User: The target is the phage head-tail connector protein from Virgibacillus.

Target sequence: MEVTEVKNILNNQNIDEGYLSTAIPLFIDYANNYCNQSYEANELPGGVKVFVAKACEYNMQKVGLKSFRMGEVSYSYETDFPKTLKDYLKPYRRVGFN

Starting antibody Fv: VH: QVQLQESGAEVMKPGASVKISCKATGYTFTEYDIEWMKQRPGGGLEYIGEIITHVSLTYYNEKFKGKATFTADTSSNTAYMQLSSLTSEDSAVYYCARSFSKADYWGQGTTLTVSS VL: DIELTQSPATLSVTPGDSVSLSCRASQSITNYLHWYQQKSHEPPRLLIKYVSKLMSGIPSRFSGSGSGTDFTLSINSVETEDFGMYFCGQSLLLPSTFGGGTKLEIK

Backbone model:
Amino acid sequence: MEVTEVKNILNNQNIDEGYLSTAIPLFIDYANNYCNQSYEANELPGGVKVFVAKACEYNMQKVGLKSFRMGEVSYSYETDFPKTLKDYLKPYRRVGFN
Amino acid sequence: QVQLQESGAEVMKPGASVKISCKATGYTFTEYDIEWMKQRPGGGLEYIGEIITHVSLTYYNEKFKGKATFTADTSSNTAYMQLSSLTSEDSAVYYCARSFSKADYWGQGTTLTVSS
Amino acid sequence: DIELTQSPATLSVTPGDSVSLSCRASQSITNYLHWYQQKSHEPPRLLIKYVSKLMSGIPSRFSGSGSGTDFTLSINSVETEDFGMYFCGQSLLLPSTFGGGTKLEIK
Repeated sequence: MEVTEVKNILNNQNIDEGYLSTAIPLFIDYANNYCNQSYEANELPGGVKVFVAKACEYNMQKVGLKSFRMGEVSYSYETDFPKTLKDYLKPYRRVGFN
Repeated sequence: QVQLQESGAEVMKPGASVKISCKATGYTFTEYDIEWMKQRPGGGLEYIGEIITHVSLTYYNEKFKGKATFTADTSSNTAYMQLSSLTSEDSAVYYCARSFSKADYWGQGTTLTVSS
Repeated sequence: DIELTQSPATLSVTPGDSVSLSCRASQSITNYLHWYQQKSHEPPRLLIKYVSKLMSGIPSRFSGSGSGTDFTLSINSVETEDFGMYFCGQSLLLPSTFGGGTKLEIK
């Protein structure tokens, strides 16, 4: 999933690309863990893509700067999303012995 | 085997509406999107839009907003496209396709002829 | 919208020839480029996903290359079953778009 893809889904070209480059892989990993799946970053179902894009947006608006060190900027990353976001992931959840 | 079975050919009058069905078998319907494409004589393919089947979230190419409407019935594993206010410009073959970031398996196509 | 330009419009060849088909994007699509084959009276069939990944059951005489804006489908030693239309399609940005196609026909 590319930075430009997230901006396109959200219809928002003003999101910091450095932030998205870090957040996208983290929220793909979140979705894979939540679903017990191993989706590749460039081959995601539509519901996972929408989740990742909206999670990036939610996290940016909800949380601030995590740390500031030697000119580096980092964000705090949410690990507990609203039900309305997690509903995009529901059908991808693998049922069985997890 | 993954299969998408579309409804049969349609002959319609201008101003009418038509509903094309796409029944999916051989995979879990809610795990994939359904895309819709138009192909006119001369062979060019146009993306109409897509539906995320488990939440019925739709995206329409701006060119087809107001023309096409997508629905999905997860109990029957069937996606639908309705085309409204038909004109001769809507005469084409319409495909549904299963999507996982890209269209992989396509239906056989539905030929629509709009004639006065 | 991302425009995909395919060239040439038509390739007339003899079975056994090797050919290359071009697809050019109006902006970078990284590797989100796919190739489809469509024979007469059939739906398109996905041949190659993500530039170079052959779909299961596709003969090894087909290959894809490129990145960014320039992409190539190659067929080594064309067989009679290969004649038909070839489309490129991009899946990076909505709306998804297709090239105008290249017709591969017998000389």

Every effect on binding here is a prediction, drawn from structures that are themselves computed rather than measured.

Round 1 is HC T30->S/HC D33->E, numbering each chain sequentially, with HC and LC marking the antibody's heavy and light chains and target residues left unmarked. In CDR-H1, HC T30 grazes P91 and Y92, while HC D33 hydrogen-bonds to the G46 backbone. What happens?

Reply: Predicted binding is improved, making this the incumbent, the design that later mutations build on. HC E33 keeps the bond and also packs against G46, HC S30 grazes P91, and HC S101 gains a bond to the L44 backbone. Glutamate's extra reach may tighten the fit, though neither mutation is tested alone.

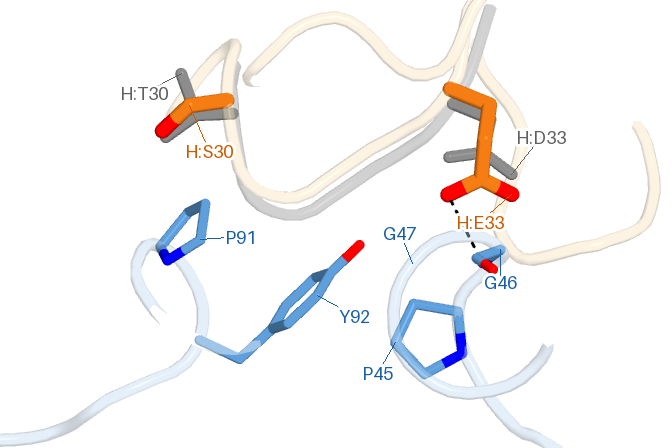
HC T30->S/HC D33->E near G46, P91 and Y92, with old side chains gray, new ones orange and target residues blue. Only one of the repeated predictions is pictured each time, with dashes for its possible hydrogen bonds; only those that persist from model to model count as bonds in the text.

User: Round 2 is LC L92->Y/LC L94->P in CDR-L3. LC L92 rests against E2 and E5, and the LC L94 backbone hydrogen-bonds to N8.

Reply: The pair is strongly disfavored by the calculation, which finds no reliable binding pose. Tyrosine may crowd the target, or proline may distort the backbone that meets N8.

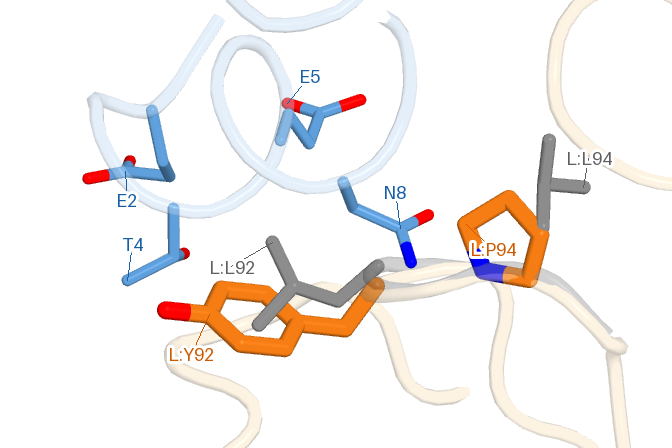
LC L92->Y/LC L94->P laid onto the incumbent's pose, near E2, E5 and N8.

User: Round 3 tries LC L94->M alone, where the backbone bonds to N8. How does methionine fare?

Reply: Predicted binding is essentially unchanged, so the incumbent keeps leucine. The bond to N8 persists, suggesting that this position contributes mainly through its backbone.

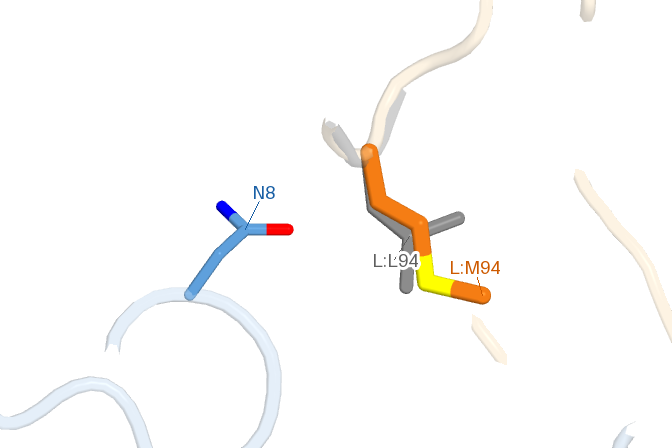
LC L94->M beside N8.

User: Round 4 is HC E31->K/LC Y32->R. HC E31 brushes P45, P91 and Y92. LC Y32, in CDR-L1, hydrogen-bonds to the M1 backbone and lies against E2 and N42.

Reply: This design is predicted to bind better, and both mutations carry forward. LC R32 forms salt bridges with E2 and E5 while still touching N42, and HC K31 leans on P91. HC H54 and HC S101 gain bonds to the backbones of D87 and G46, respectively, although HC F100 and HC K102 lose contact with E43. Positive charge plausibly suits the target's acidic N-terminus, but either mutation could contribute.

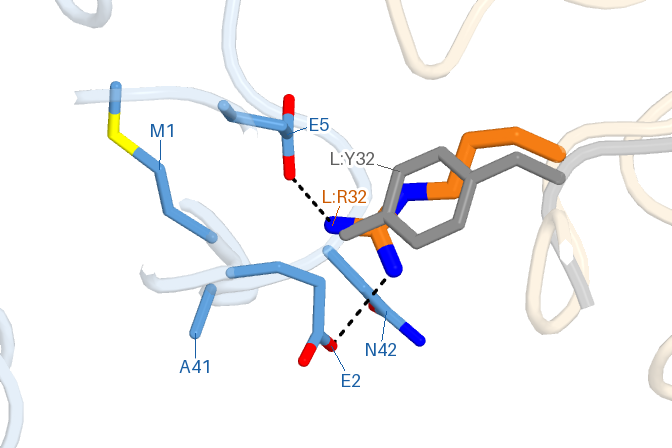
LC Y32->R near M1, E2, E5 and N42.

User: Round 5 is HC K102->L in CDR-H3. The lysine now has no lasting contact with the target.

Reply: The predicted effect is neutral, and the incumbent stays. Leucine makes no lasting contact either, which probably explains why the choice matters little.

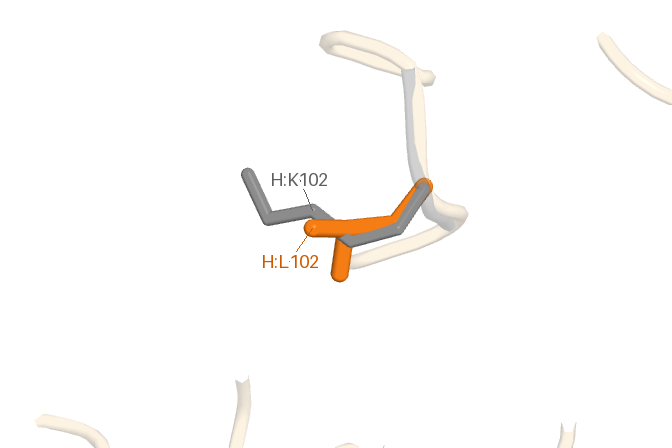
HC K102->L, with no target residue close enough to show.

User: What about LC R32->G in round 6? That arginine pairs with E2 and E5 and touches N42.

Reply: Predicted binding is sharply reduced, and the antibody cannot be placed with confidence. Arginine and the earlier tyrosine both reach E2 and N42, whereas glycine has no side chain, so an anchor is probably lost. LC R32 stays.

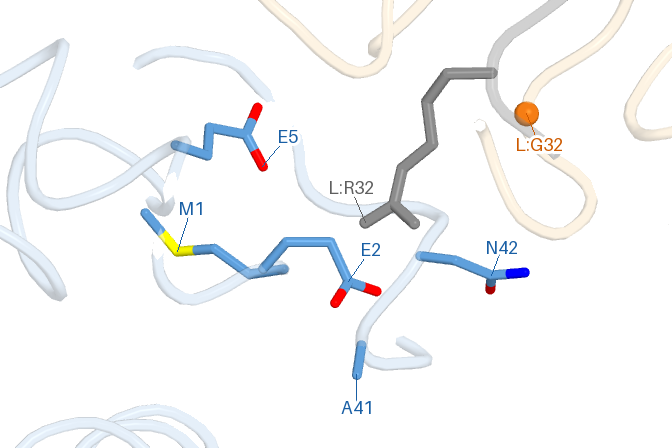
LC R32->G near E2, E5 and N42.

User: Round 7 is HC V55->I/HC F100->L. HC V55, in CDR-H2, touches Y88, and HC F100, in CDR-H3, sits against Y39, L44 and P45.

Reply: Together they are expected to hurt badly and are dropped. HC I55 still meets Y88, but HC L100 retains only P45. HC H54 and HC L57 also lose their packing with Y88, and HC I52 loses V50. Leucine may cover the target loop less well than a broad ring, while isoleucine may displace its neighbors.

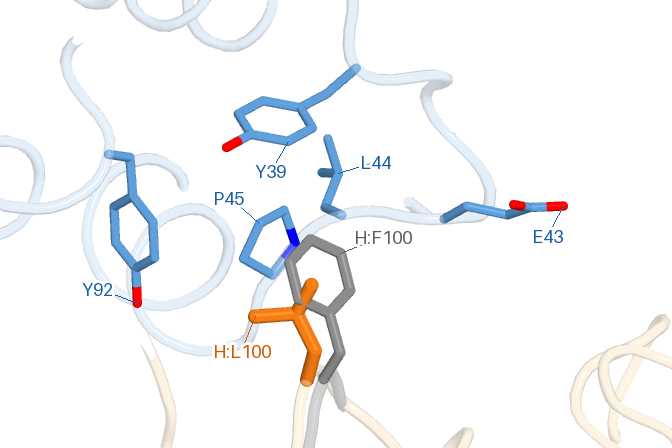
HC F100->L near Y39, L44 and P45.

User: Round 8 is HC H54->V. This CDR-H2 histidine hydrogen-bonds to the D87 and Y88 backbones and nestles against Y88, P91 and Y92.

Reply: The variant is predicted to bind much worse, so histidine remains. Valine touches only P91. Its short, nonpolar side chain cannot form hydrogen bonds, and losing those along with the ring's packing is the likely cost.

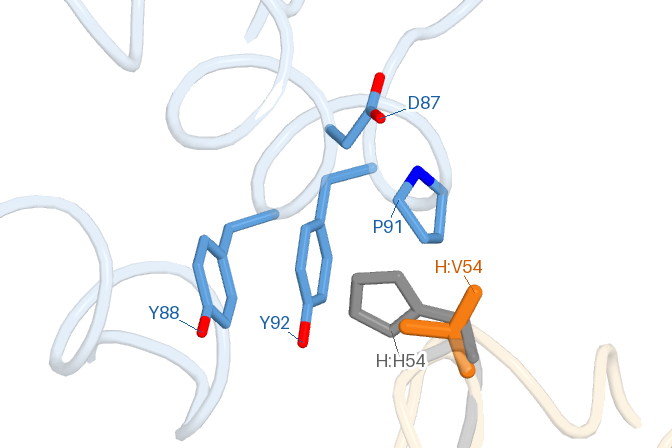
HC H54->V near D87, Y88, P91 and Y92.

User: Round 9 combines HC E33->S/LC L93->I. HC E33 bonds to and packs against G46, while LC L93 lies on T4 and N8.

Reply: The predicted effect is strongly negative, with no dependable pose, and the incumbent stands. Serine may be too short to reach G46, or isoleucine's branch near the backbone may fit poorly against the target helix.

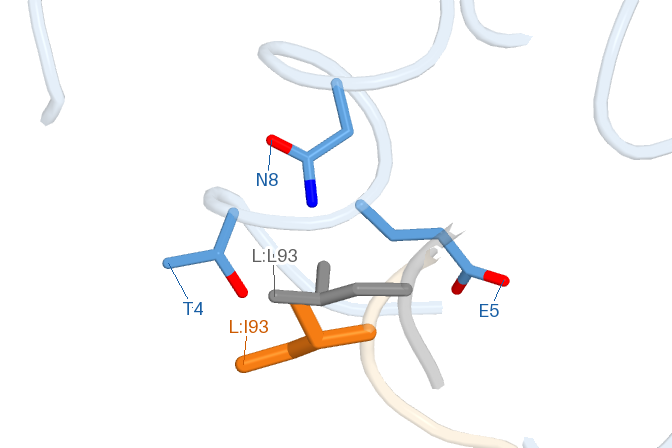
LC L93->I near T4, E5 and N8.

User: Round 10 is HC F100->M/LC L92->N. The phenylalanine covers Y39, L44 and P45, and the leucine contacts E2 and E5.

Reply: Predicted binding is greatly reduced, so neither is kept. The pose is too uncertain to read contacts from. Trading a rigid ring for a flexible chain, and leucine for a smaller polar residue, could weaken packing at either site.

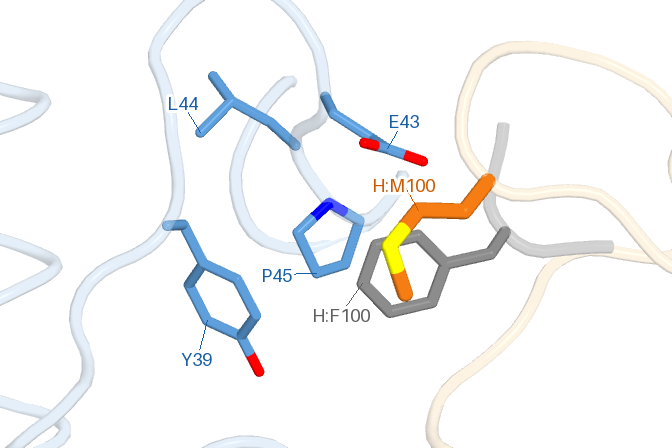
HC F100->M near Y39, L44 and P45.

User: Round 11 is HC H54->R, again at the histidine that bonds to D87 and Y88 and touches P91 and Y92. How does arginine do?

Reply: It is heavily disfavored by the calculation and set aside. HC R54 keeps only P91, and new contacts from HC E33 to Y92 and HC V55 to D87 do not compensate. Since valine and arginine lose the same interactions, the site seems to need histidine's compact shape and precisely placed ring nitrogens.

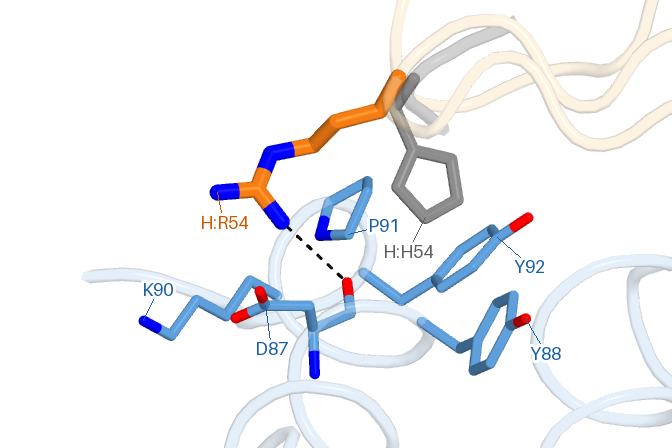
HC H54->R near D87, Y88, P91 and Y92.

User: Round 12 is HC S101->E. This CDR-H3 serine hydrogen-bonds to K49 and to the backbones of L44 and G46.

Reply: The mutation is expected to hurt, so serine stays. Glutamate makes a salt bridge with K49 but gives up the backbone bonds and sits near the negatively charged E5. LC R32 also loses its bridge to E2. Repulsion and lost bonds probably outweigh the new charge pair.

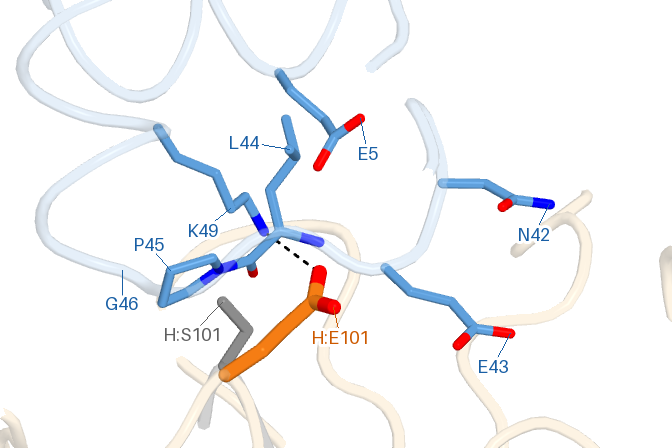
HC S101->E near E5, L44, G46 and K49.

User: Round 13 is HC E33->K/LC N31->G. HC E33 holds the G46 backbone, and LC N31, in CDR-L1, only skims N42.

Reply: This pair is predicted to bind far worse and yields no trustworthy pose, leaving the incumbent in place. Reversing the charge may break the bond to G46, though glycine could also loosen the loop carrying LC R32.

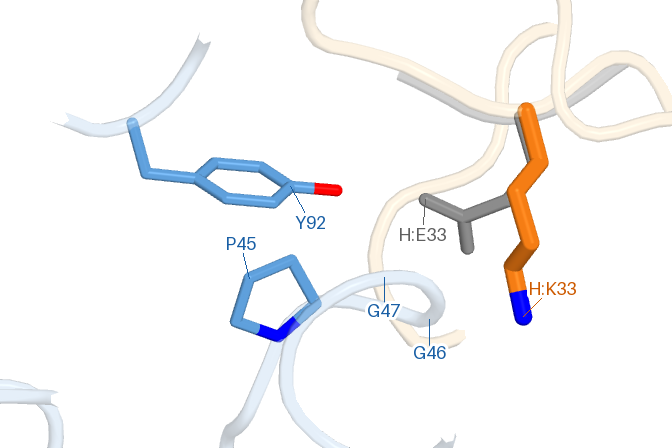
HC E33->K laid onto the incumbent's pose, near P45, G46, G47 and Y92.

User: Round 14 is LC L92->N/LC L93->I. The first leucine touches E2 and E5, the second T4 and N8.

Reply: Predicted binding is much reduced, no clear placement emerges, and both leucines stay. Their shapes may suit the target's N-terminal region. Each mutation has appeared before, but only with a partner, so their separate effects are unknown.

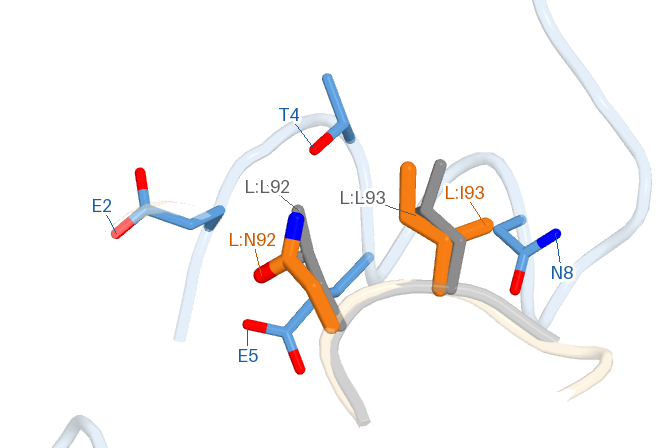
LC L92->N/LC L93->I laid onto the incumbent's pose, near E2, T4, E5 and N8.

User: Round 15 is HC L57->Y in CDR-H2, where leucine rests on V50 and Y88.

Reply: Tyrosine is favored by the calculation and joins the incumbent. It touches the same residues, while HC I52 gains contact with Y88 and HC V55 with D87. The larger ring probably fills this patch better and settles the loop against the target's helices.

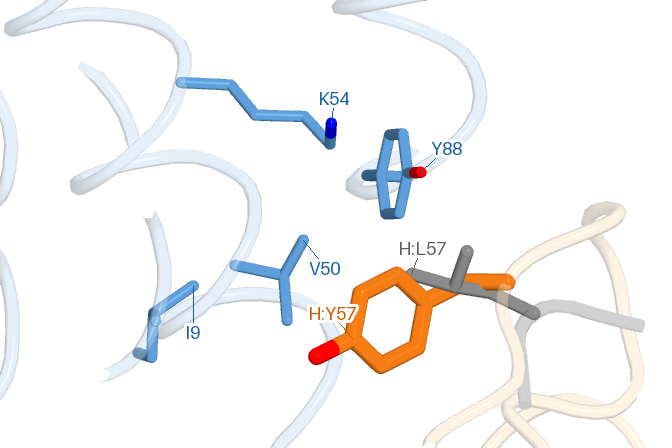
HC L57->Y near I9, V50, K54 and Y88.

User: Round 16 is HC K31->N/HC Y57->S. The lysine leans on P91, and the tyrosine on V50 and Y88.

Reply: The predicted effect is large and negative, so the incumbent holds. HC S57 keeps Y88 but loses V50, HC N31 only brushes P91 and Y92, and HC S30 no longer packs against P91. The shorter side chains likely leave gaps at one or both sites.

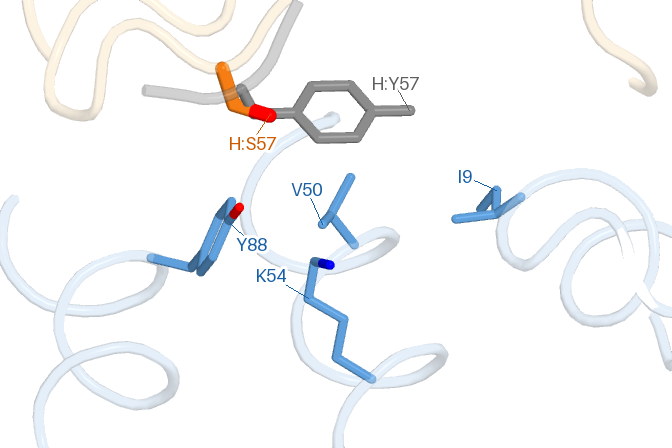
HC Y57->S near V50 and Y88.

User: Round 17 is HC E33->D/HC Y57->L, restoring the starting residues. HC E33 bonds to and presses on G46, and HC Y57 contacts V50 and Y88.

Reply: The double reversion is expected to hurt considerably and is not kept. HC D33 retains the bond without the packing, and HC L57 still touches both partners. However, HC I52 loses Y88, HC V55 loses D87, and HC S101 loses its bond to G46. The larger residues appear to work partly by positioning their neighbors.

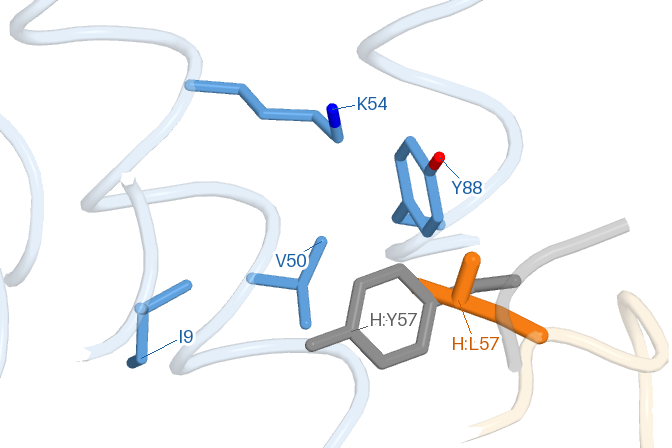
HC Y57->L near V50 and Y88.

User: Round 18 is HC E33->H/HC I52->W. HC E33 engages G46, while HC I52, in CDR-H2, contacts G47, V50 and Y88.

Reply: The variant is predicted to bind much worse and is discarded. HC H33 scarcely reaches G46. HC W52 keeps isoleucine's contacts and adds G46, and HC F100 gains contacts too, but HC H54 loses its packing with Y88 and Y92. The missing glutamate bond, displacement by the bulky tryptophan, or both may be responsible.

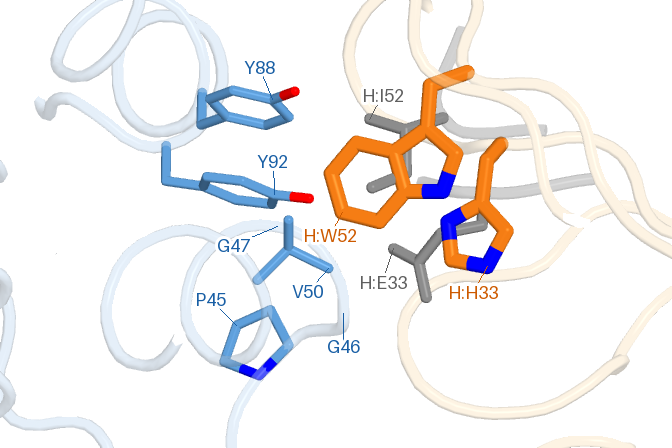
HC E33->H/HC I52->W near G46, G47, V50 and Y88.

User: Which design is best overall?

Reply: The incumbent from round 15, carrying HC T30->S/HC E31->K/HC D33->E/HC L57->Y/LC Y32->R. It is predicted to bind far better than the starting antibody, with a confidently modeled interface.

Final sequence: VH: QVQLQESGAEVMKPGASVKISCKATGYTFSKYEIEWMKQRPGGGLEYIGEIITHVSYTYYNEKFKGKATFTADTSSNTAYMQLSSLTSEDSAVYYCARSFSKADYWGQGTTLTVSS VL: DIELTQSPATLSVTPGDSVSLSCRASQSITNRLHWYQQKSHEPPRLLIKYVSKLMSGIPSRFSGSGSGTDFTLSINSVETEDFGMYFCGQSLLLPSTFGGGTKLEIK

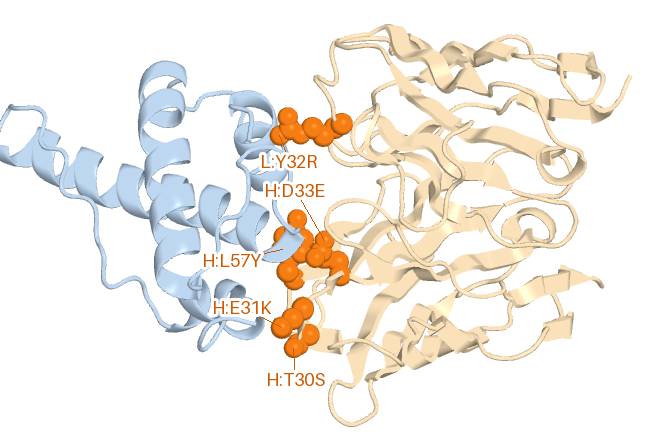
The final complex, with the target pale blue, the antibody pale orange and side chains that differ from the start as orange spheres.

User: What does this target want from a binder?

Reply: The predictions favor histidine at HC 54 to bond with the D87 and Y88 backbones, an aromatic tyrosine at HC 57 over V50 and Y88, a small polar serine at HC 101 beside L44 and G46, and a long, positive arginine at LC 32 facing E2 and E5. Single mutations support each of these positions.

With evidence only from paired mutations, they also favor glutamate at HC 33 against G46, lysine at HC 31 on P91, a medium-sized hydrophobic residue at HC 52, a phenyl ring at HC 100 across Y39, L44 and P45, and leucines at LC 92 and LC 93. LC 94 tolerates methionine, and HC 102 tolerates leucine.

The predictions argue against shrinking the anchoring side chains, placing negative charge near E5, or gaining new contacts at the expense of hydrogen bonds to the target's backbone.